# A Minibinder Against the Phage Tail Assembly Chaperone, Mutation by Mutation

The target is a phage tail assembly chaperone, or possibly one domain of it.

Target sequence: MSTVFKLQPDPNFKADVIIPRPGDSGGVLTFTFKHRPVKALAEFEKMTDKTASDFLVTIVSDWSLAEPCTRENLETLIDNYPGAMQAIMAVYYQELTGNREKN

Starting minibinder: MSREELVKIFLKEIEELQKRLDEAGSKIPDIPPLPADFAQVRLNMARKKIENLRDDKDKLDEKEYRERLARAEEALEKAEAYVEEKLAEAS

Here is the predicted structure of the unmutated complex.
Amino acid sequence: MSTVFKLQPDPNFKADVIIPRPGDSGGVLTFTFKHRPVKALAEFEKMTDKTASDFLVTIVSDWSLAEPCTRENLETLIDNYPGAMQAIMAVYYQELTGNREKN
Amino acid sequence: MSREELVKIFLKEIEELQKRLDEAGSKIPDIPPLPADFAQVRLNMARKKIENLRDDKDKLDEKEYRERLARAEEALEKAEAYVEEKLAEAS
């Protein structure tokens, strides 16, 4: 495998997230995530009075669902599937930092 | 010291990190929802390193073990610091 390293990363990347469902192994949802610099993420993490959807719209541009990937629909997702927020965030940070499941 | 004795020491040190991880995690309910999610991300990273270390302890020489233990502890310390910061902000 050979890739050309670029100082300026592609603005987006795709990753699959397993959305937990009660009594089920979960459903797979593919997100198109926005690349964000570590400093920008750190600055957001220090803010107060922000909601989950405030963060999600900064890191998600699209998804594999038929519905449009809007703030309202992201809110509906995390309201209907309480484990979705943590699942989305775990995948985003794992992909962004290269912190794979194995060491 | 025998290999068996050394691995028992490894396990003891790993379980001390596990106790710290569990303690930090027990504070999550006292943190507002979004900061709690950020804290949980950090805890999960530390948890994975501790789990991997526990799984591999029988196969690691002491130098390799110490290097991985240090990385696991560093991840845990970052998680602990974030939890304490957000608890202080919530009070």

Nothing here was measured at the bench: the structures and the effects of every mutation are computed predictions.

## L34N + R68F

The starting design served as the first reference, a title that always belongs to the best design so far. Its L34, on helix 2, lay against K50, T51 and F55 of the target. R68, on helix 3, had no lasting target contact. The mutant replaced the first with asparagine and the second with phenylalanine.

Predicted affinity was far lower, and the reference stayed in place. The model no longer placed the binder with confidence, so there were no new contacts to read. Asparagine is polar and probably suited the surface around F55 less well than leucine, but the pair leaves each mutation's share unknown.

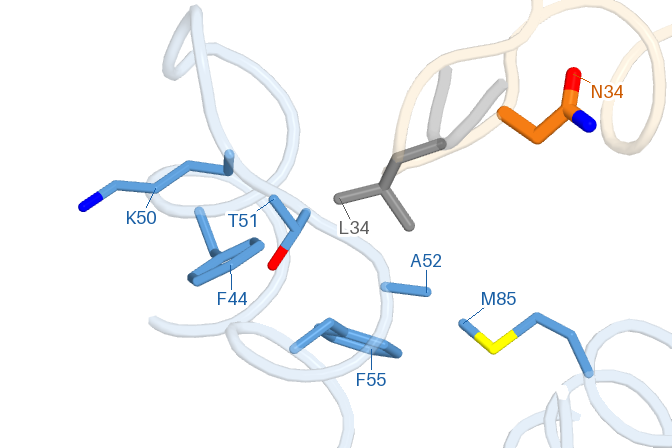
L34N laid onto the earlier design's pose, near F44, K50, T51 and F55 of the target, with the old side chain in gray, the new one in orange and the target's residues in blue. Throughout, dashed lines are the polar contacts of just the one model drawn; only those that persist from model to model count as bonds in the text.

## D37V

D37 sits one helical turn after L34, where it touched the target's M89. Here valine took its place, with no other change.

Predicted affinity fell sharply, and the reference was kept. Again the binder had no reliable placement. The old contact does not explain so large a loss, since valine might seem a natural partner for methionine. One inference is that this position needs a polar side chain.

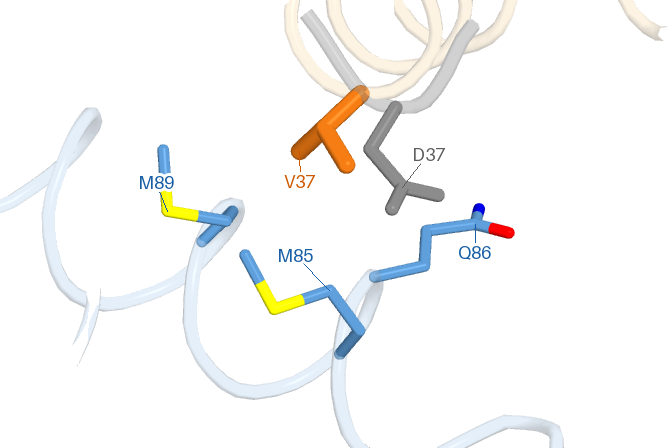
D37V beside M85, Q86 and M89 of the target.

## D37P + D56E

The same D37 was changed to proline. Further along helix 2, D56 formed a salt bridge with the target's K102, and glutamate replaced it.

This mutant was also predicted to bind far more weakly, and the reference did not change. No trustworthy pose remained. Proline usually fits poorly within a helix, which may account for much of the loss. D56E preserved the negative charge, but its own effect was not isolated.

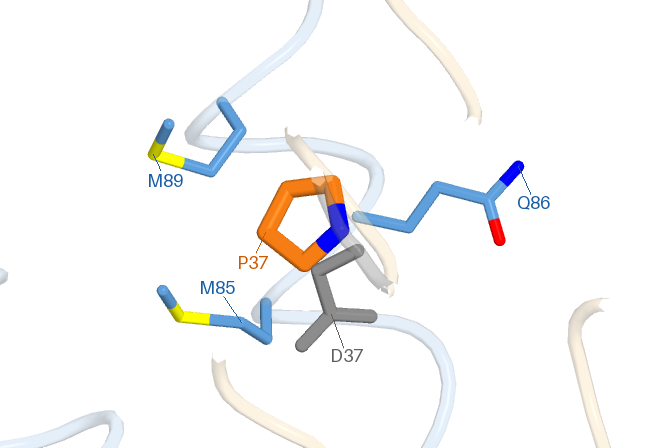
D37P beside M85, Q86 and M89 of the target.

## V41L

V41, near the middle of helix 2, rested against the target's M89 and Y93. Leucine, a slightly larger hydrophobic residue, was substituted.

Predicted affinity rose, and this mutant became the new reference. L41 kept both contacts and added A90, while its backbone hydrogen-bonded to Q86. Elsewhere, the side chain of K49 bonded to the backbone of K102, and N52 both bonded to and touched N103. F38 lost its contact with F44, and M45 lost its contact with Y93. The likely reason for the gain is leucine's greater hydrophobic reach.

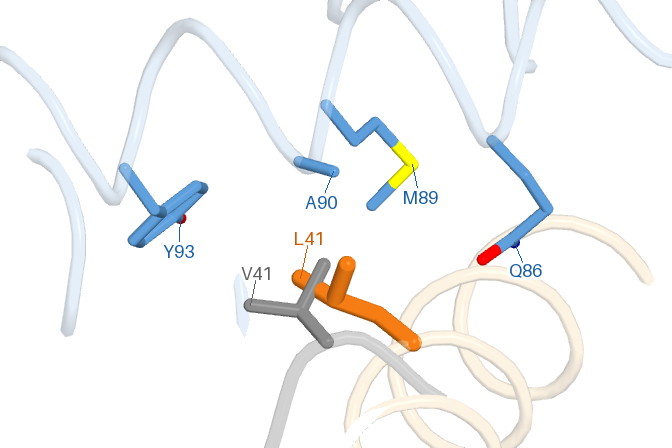
V41L among Q86, M89, A90 and Y93 of the target.

## E89W

E89, on helix 3, made only slight contact with K46 and T48 of the target. Tryptophan exchanged a negative charge for a large aromatic ring.

Predicted affinity was essentially unchanged, so the reference stood. W89 made firmer contact with T48 but no longer touched K46. A single small, polar neighbor probably offered the ring little to gain from.

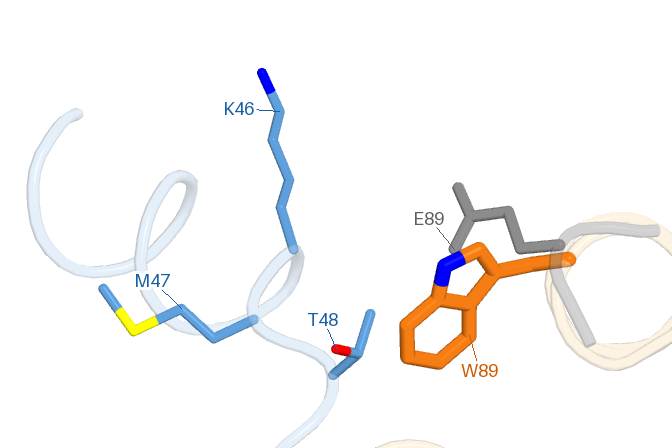
E89W near K46, M47 and T48 of the target.

## N52L + K86Y

N52, on helix 2, hydrogen-bonded to the target's N103 and lay against it. K86, on helix 3, bonded through its side chain to the backbone of E45. Leucine and tyrosine replaced them.

The predictions showed no meaningful difference in affinity, and the reference was retained. L52 still touched N103 but lost the hydrogen bond, while Y86 found no lasting partner. In compensation, L34 reached A52, and D37 hydrogen-bonded to Q86. Y82 exchanged its bond to the backbone of E45 for one to that residue's side chain, and F38 lost Y93. Gains and losses may have balanced, though the two mutations were not tested apart.

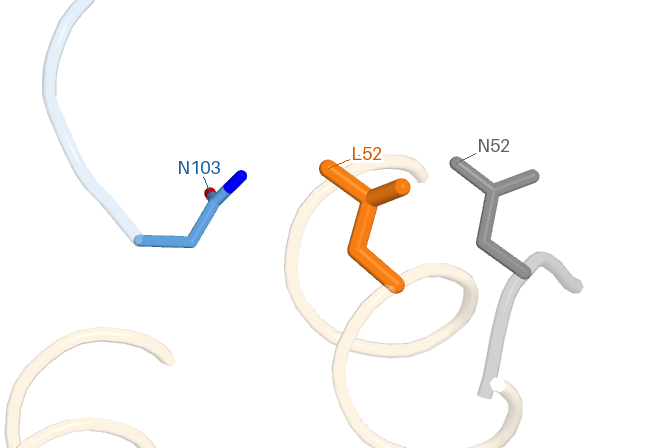
N52L beside N103 of the target.

## Q40A

Q40, on helix 2, lay against the target's Q86. Alanine removed most of its side chain.

Predicted affinity held steady, and the reference remained. A40 made only a glancing contact with Q86. The simplest inference is that the glutamine's contact had contributed little.

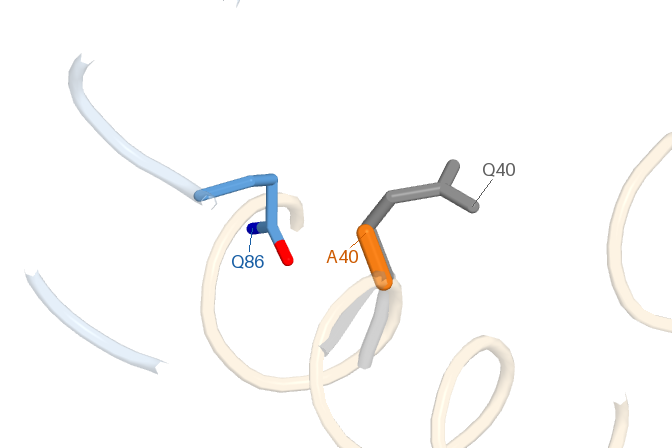
Q40A beside Q86 of the target.

## N44L + Y82W

N44, on helix 2, hydrogen-bonded to the target's Q86. Y82, on helix 3, used its side chain to bond to the backbone of E45. The mutant carried leucine and tryptophan at these positions.

Predicted affinity dropped by a large margin, leaving the reference unchanged. The interface could not be modelled with confidence. Leucine's side chain cannot form the hydrogen bond that N44 made, a plausible cause, but the contribution of Y82W remains unknown.

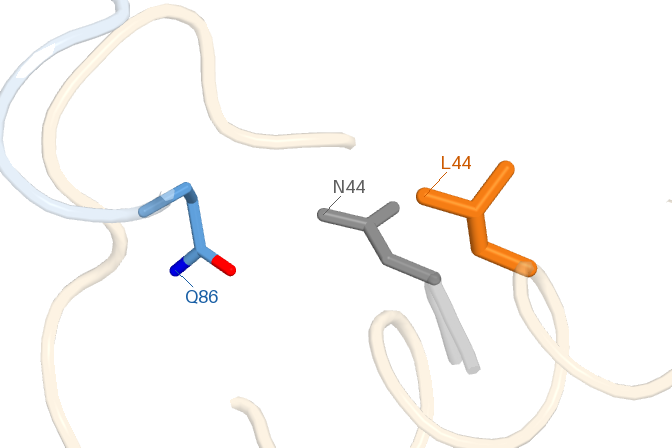
N44L laid onto the earlier design's pose, beside Q86 of the target.

## L41R + E89T

L41 touched M89, A90 and Y93 of the target, and its backbone bonded to Q86. E89 still made only light contact with K46 and T48. Arginine and threonine were introduced together.

The mutant was predicted to bind much more weakly, and the reference was not replaced. No dependable pose survived. A charged arginine probably fared badly in the largely hydrophobic surroundings of position 41, although E89T was present too.

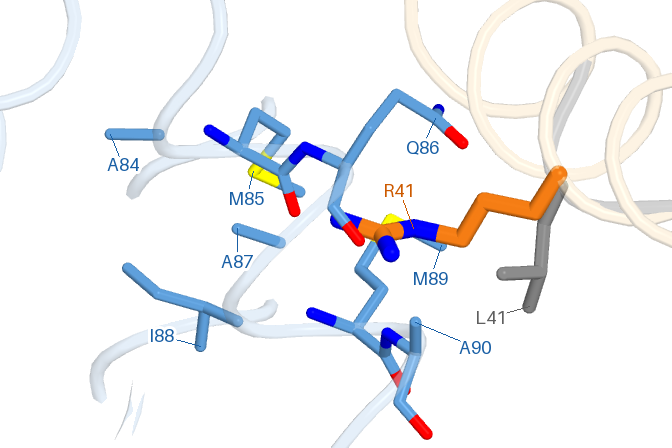
L41R laid onto the earlier design's pose, among Q86, M89 and A90 of the target.

## L34V + E89R

In the reference, L34 now touched the target's F44 as well as K50, T51 and F55. Valine shortened it, while arginine reversed the charge at E89, close to K46 and T48.

Predicted affinity was lower, and the reference kept its place. V34 held on to K50 and T51 but lost both phenylalanines, and R89 only grazed K46. The side chains of Y82 and K86 also lost their bonds to the backbone of E45. Valine's smaller size may explain the missing aromatic contacts, but the overall loss cannot be assigned to either mutation.

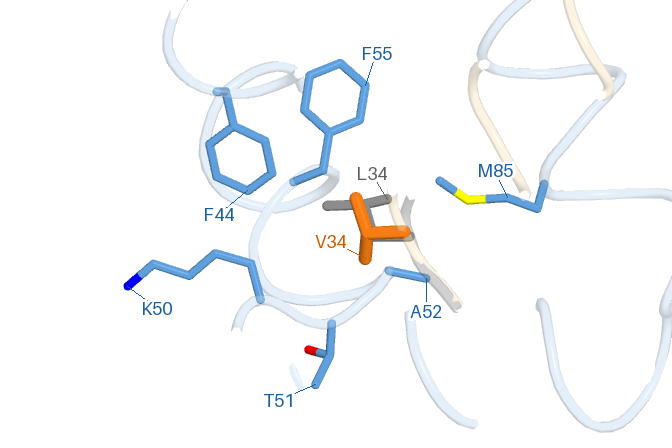
L34V near F44, K50, T51 and F55 of the target.

## D37Q + F38K

D37 lay against M85 and M89 of the target, with its backbone bonded to Q86. Its neighbor F38 touched E45, F55, M89 and Y93. Glutamine replaced the aspartate, and lysine the phenylalanine.

Predicted affinity fell a long way, so the reference stood. The binder could not be placed reliably. Lysine put a positive charge where an aromatic ring had met F55, M89 and Y93, which is the likelier source of trouble, though the pair does not prove it.

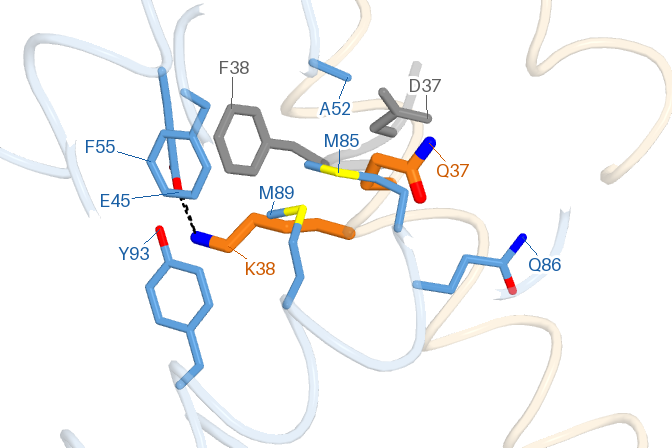
D37Q and F38K among E45, F55, M85, Q86, M89 and Y93 of the target.

## P35Q + K48Q

P35, near the start of helix 2, made slight contact with the target's M47 and T48. K48, farther along, just met E101. Both became glutamine.

Predicted affinity was higher, and this mutant became the new reference. The side chain of Q35 hydrogen-bonded to the backbone of E45 and K46, while Q48 lightly touched K102. K49 exchanged its bond to the backbone of K102 for contact with N103. N52 did the reverse, and R68 gained a bond to N103. K86 lost its bond to E45. Glutamine's ability to hydrogen-bond through its side chain, which proline lacks, is a reasonable explanation, but the mutations were not separated.

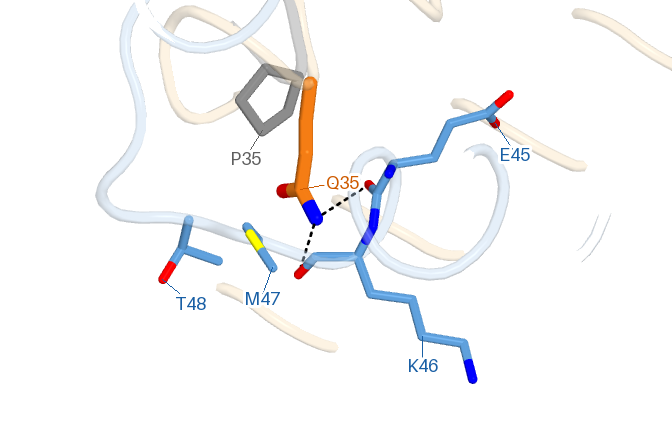
P35Q near E45, K46, M47 and T48 of the target.

## P32K + D37E

P32, in the loop before helix 2, rested against the target's T48. D37 still met M85 and M89, with its backbone bonded to Q86. Lysine and glutamate were substituted.

Predicted affinity was lower, and the reference was unchanged. Yet K32 kept T48 and bonded to its backbone, while E37 preserved the old contacts and added a side-chain bond to Q86. Q35 exchanged E45 for M47 as a backbone partner. These contacts do not explain the loss.

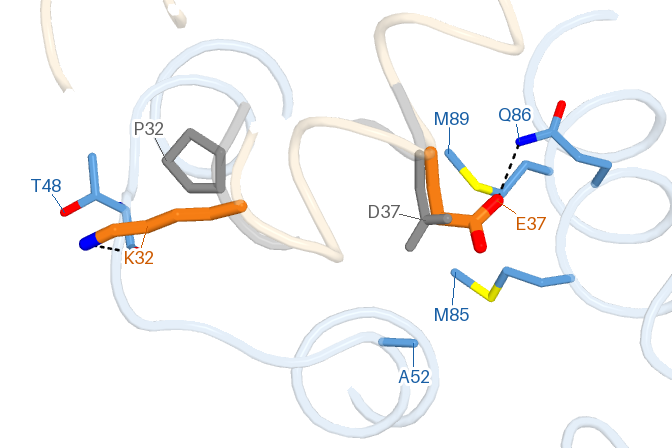
P32K and D37E near T48, M85, Q86 and M89 of the target.

## L41T

L41 touched M89 and A90 of the target, with its backbone bonded to Q86. Threonine, smaller and more polar, replaced it alone.

Predicted affinity was far lower, and the reference held. T41 kept the backbone bond and added a side-chain bond to Q86, but lost M89 and A90. F38 also lost Y93, and K49 lost E101 and N103. The extra hydrogen bond apparently could not make up for the missing hydrophobic contact.

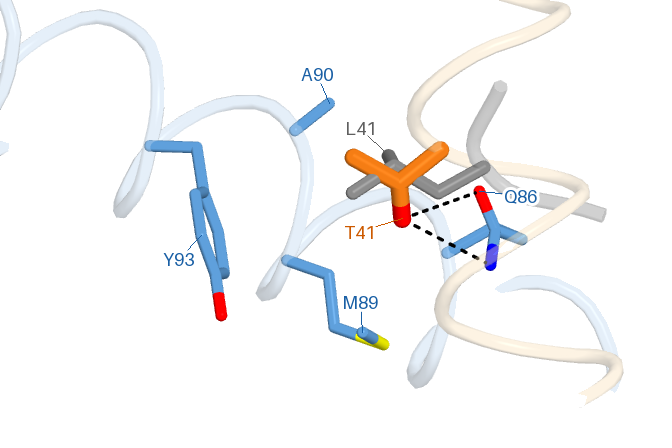
L41T among Q86, M89, A90 and Y93 of the target.

## D37Q + K86I

D37 had the same partners as before: M85, M89 and, through its backbone, Q86. K86 just met E45 and K46. Glutamine and isoleucine took their places.

Predicted affinity rose, and this mutant became the reference. Q37 kept every earlier contact and added a side-chain bond to Q86. I86 lightly touched E45, K46 and T48. Nearby, E85 formed a salt bridge with K46, and Q35 bonded to the backbone of M47. Glutamine may suit position 37 because it is polar without being charged, though K86I could have contributed.

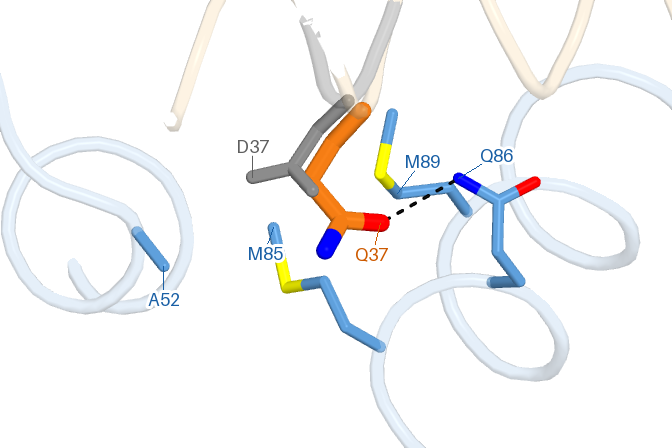
D37Q beside M85, Q86 and M89 of the target.

## L34R + Q37I

L34 lay against F44, K50, T51 and F55 of the target. Q37 touched M85 and M89 and bonded to Q86 through both backbone and side chain. Arginine and isoleucine replaced them.

Predicted affinity was much lower, and the reference remained. The modelled placement was lost. Arginine brought a positive charge close to K50, and isoleucine could not repeat the side-chain bond; either change might have been responsible.

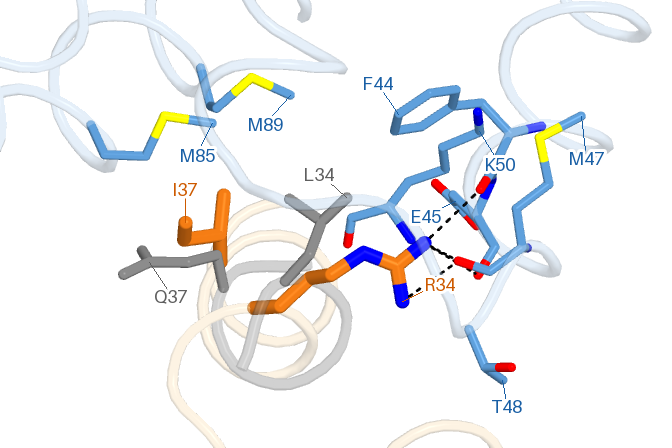
L34R and Q37I near F44, K50, M85 and M89 of the target.

## L41A + N44Q

L41 touched M89, A90 and Y93 of the target, and its backbone bonded to Q86. N44 bonded to Q86 as well. Alanine and glutamine were substituted.

Predicted affinity fell heavily, and the reference was retained. A41 made only faint contact with Q86 and M89, and Q44 had no stable partner. F38 lost Y93, Q40 lost Q86, and N52 lost its bond to N103. Alanine was probably too small to fill leucine's role, but N44Q may have added to the damage.

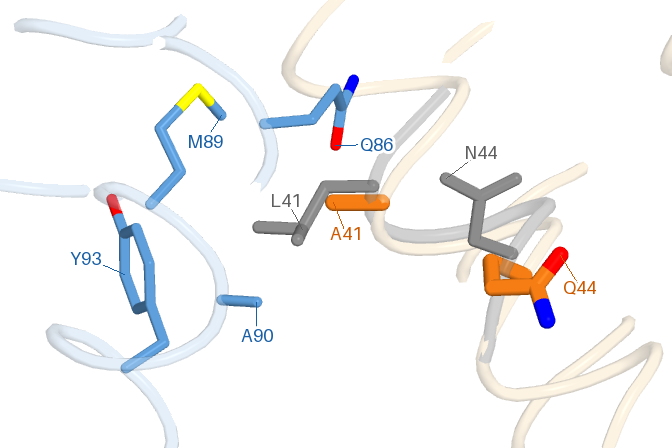
L41A and N44Q among Q86, M89, A90 and Y93 of the target.

## The final design

The D37Q + K86I mutant was the best overall. It also carried V41L, P35Q and K48Q, and its predicted affinity was far higher than that of the starting design.

Final minibinder: MSREELVKIFLKEIEELQKRLDEAGSKIPDIPPLQAQFAQLRLNMARQKIENLRDDKDKLDEKEYRERLARAEEALEKAEAYVEEILAEAS

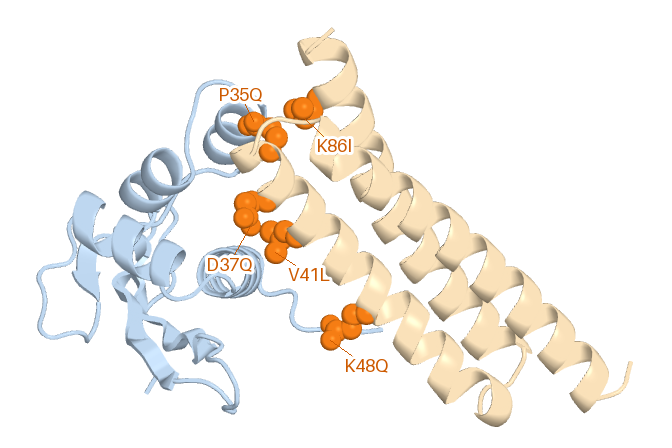
The whole final complex, with the target in pale blue, the binder in pale orange and the side chains that differ from the start as orange spheres.

## What this target wants from a binder

The predictions favor a hydrophobic stripe along helix 2. Position 41 gives the clearest lesson: leucine surpassed valine, and threonine alone was costly. Arginine and alanine also did badly there, though each had a companion mutation. Leucine is favored at 34, facing F44 and F55, and phenylalanine at 38, facing F55, M89 and Y93. Every replacement at those two positions came within a pair, so that advice is less certain.

Beside the stripe, the predictions favor polar side chains that can reach Q86. Glutamine looks best at 37, where valine alone was very damaging, and asparagine is the safer choice at 44. Glutamine at 35 offers bonds to the backbone of the loop beginning near E45. The support for glutamine at both 35 and 37 comes from paired mutations.

Other positions appear more forgiving. Q40A and E89W each changed little, as did N52L and K86Y together. At the edges, the final model pairs R42 with E45 and E85 with K46, sensible charge matches that were never tested by mutation.

The main things to avoid are charged or shortened side chains in the hydrophobic stripe and proline within helix 2 at position 37. New hydrogen bonds should not be taken as proof of improvement: L41T and P32K + D37E both gained them, yet were predicted to bind less well.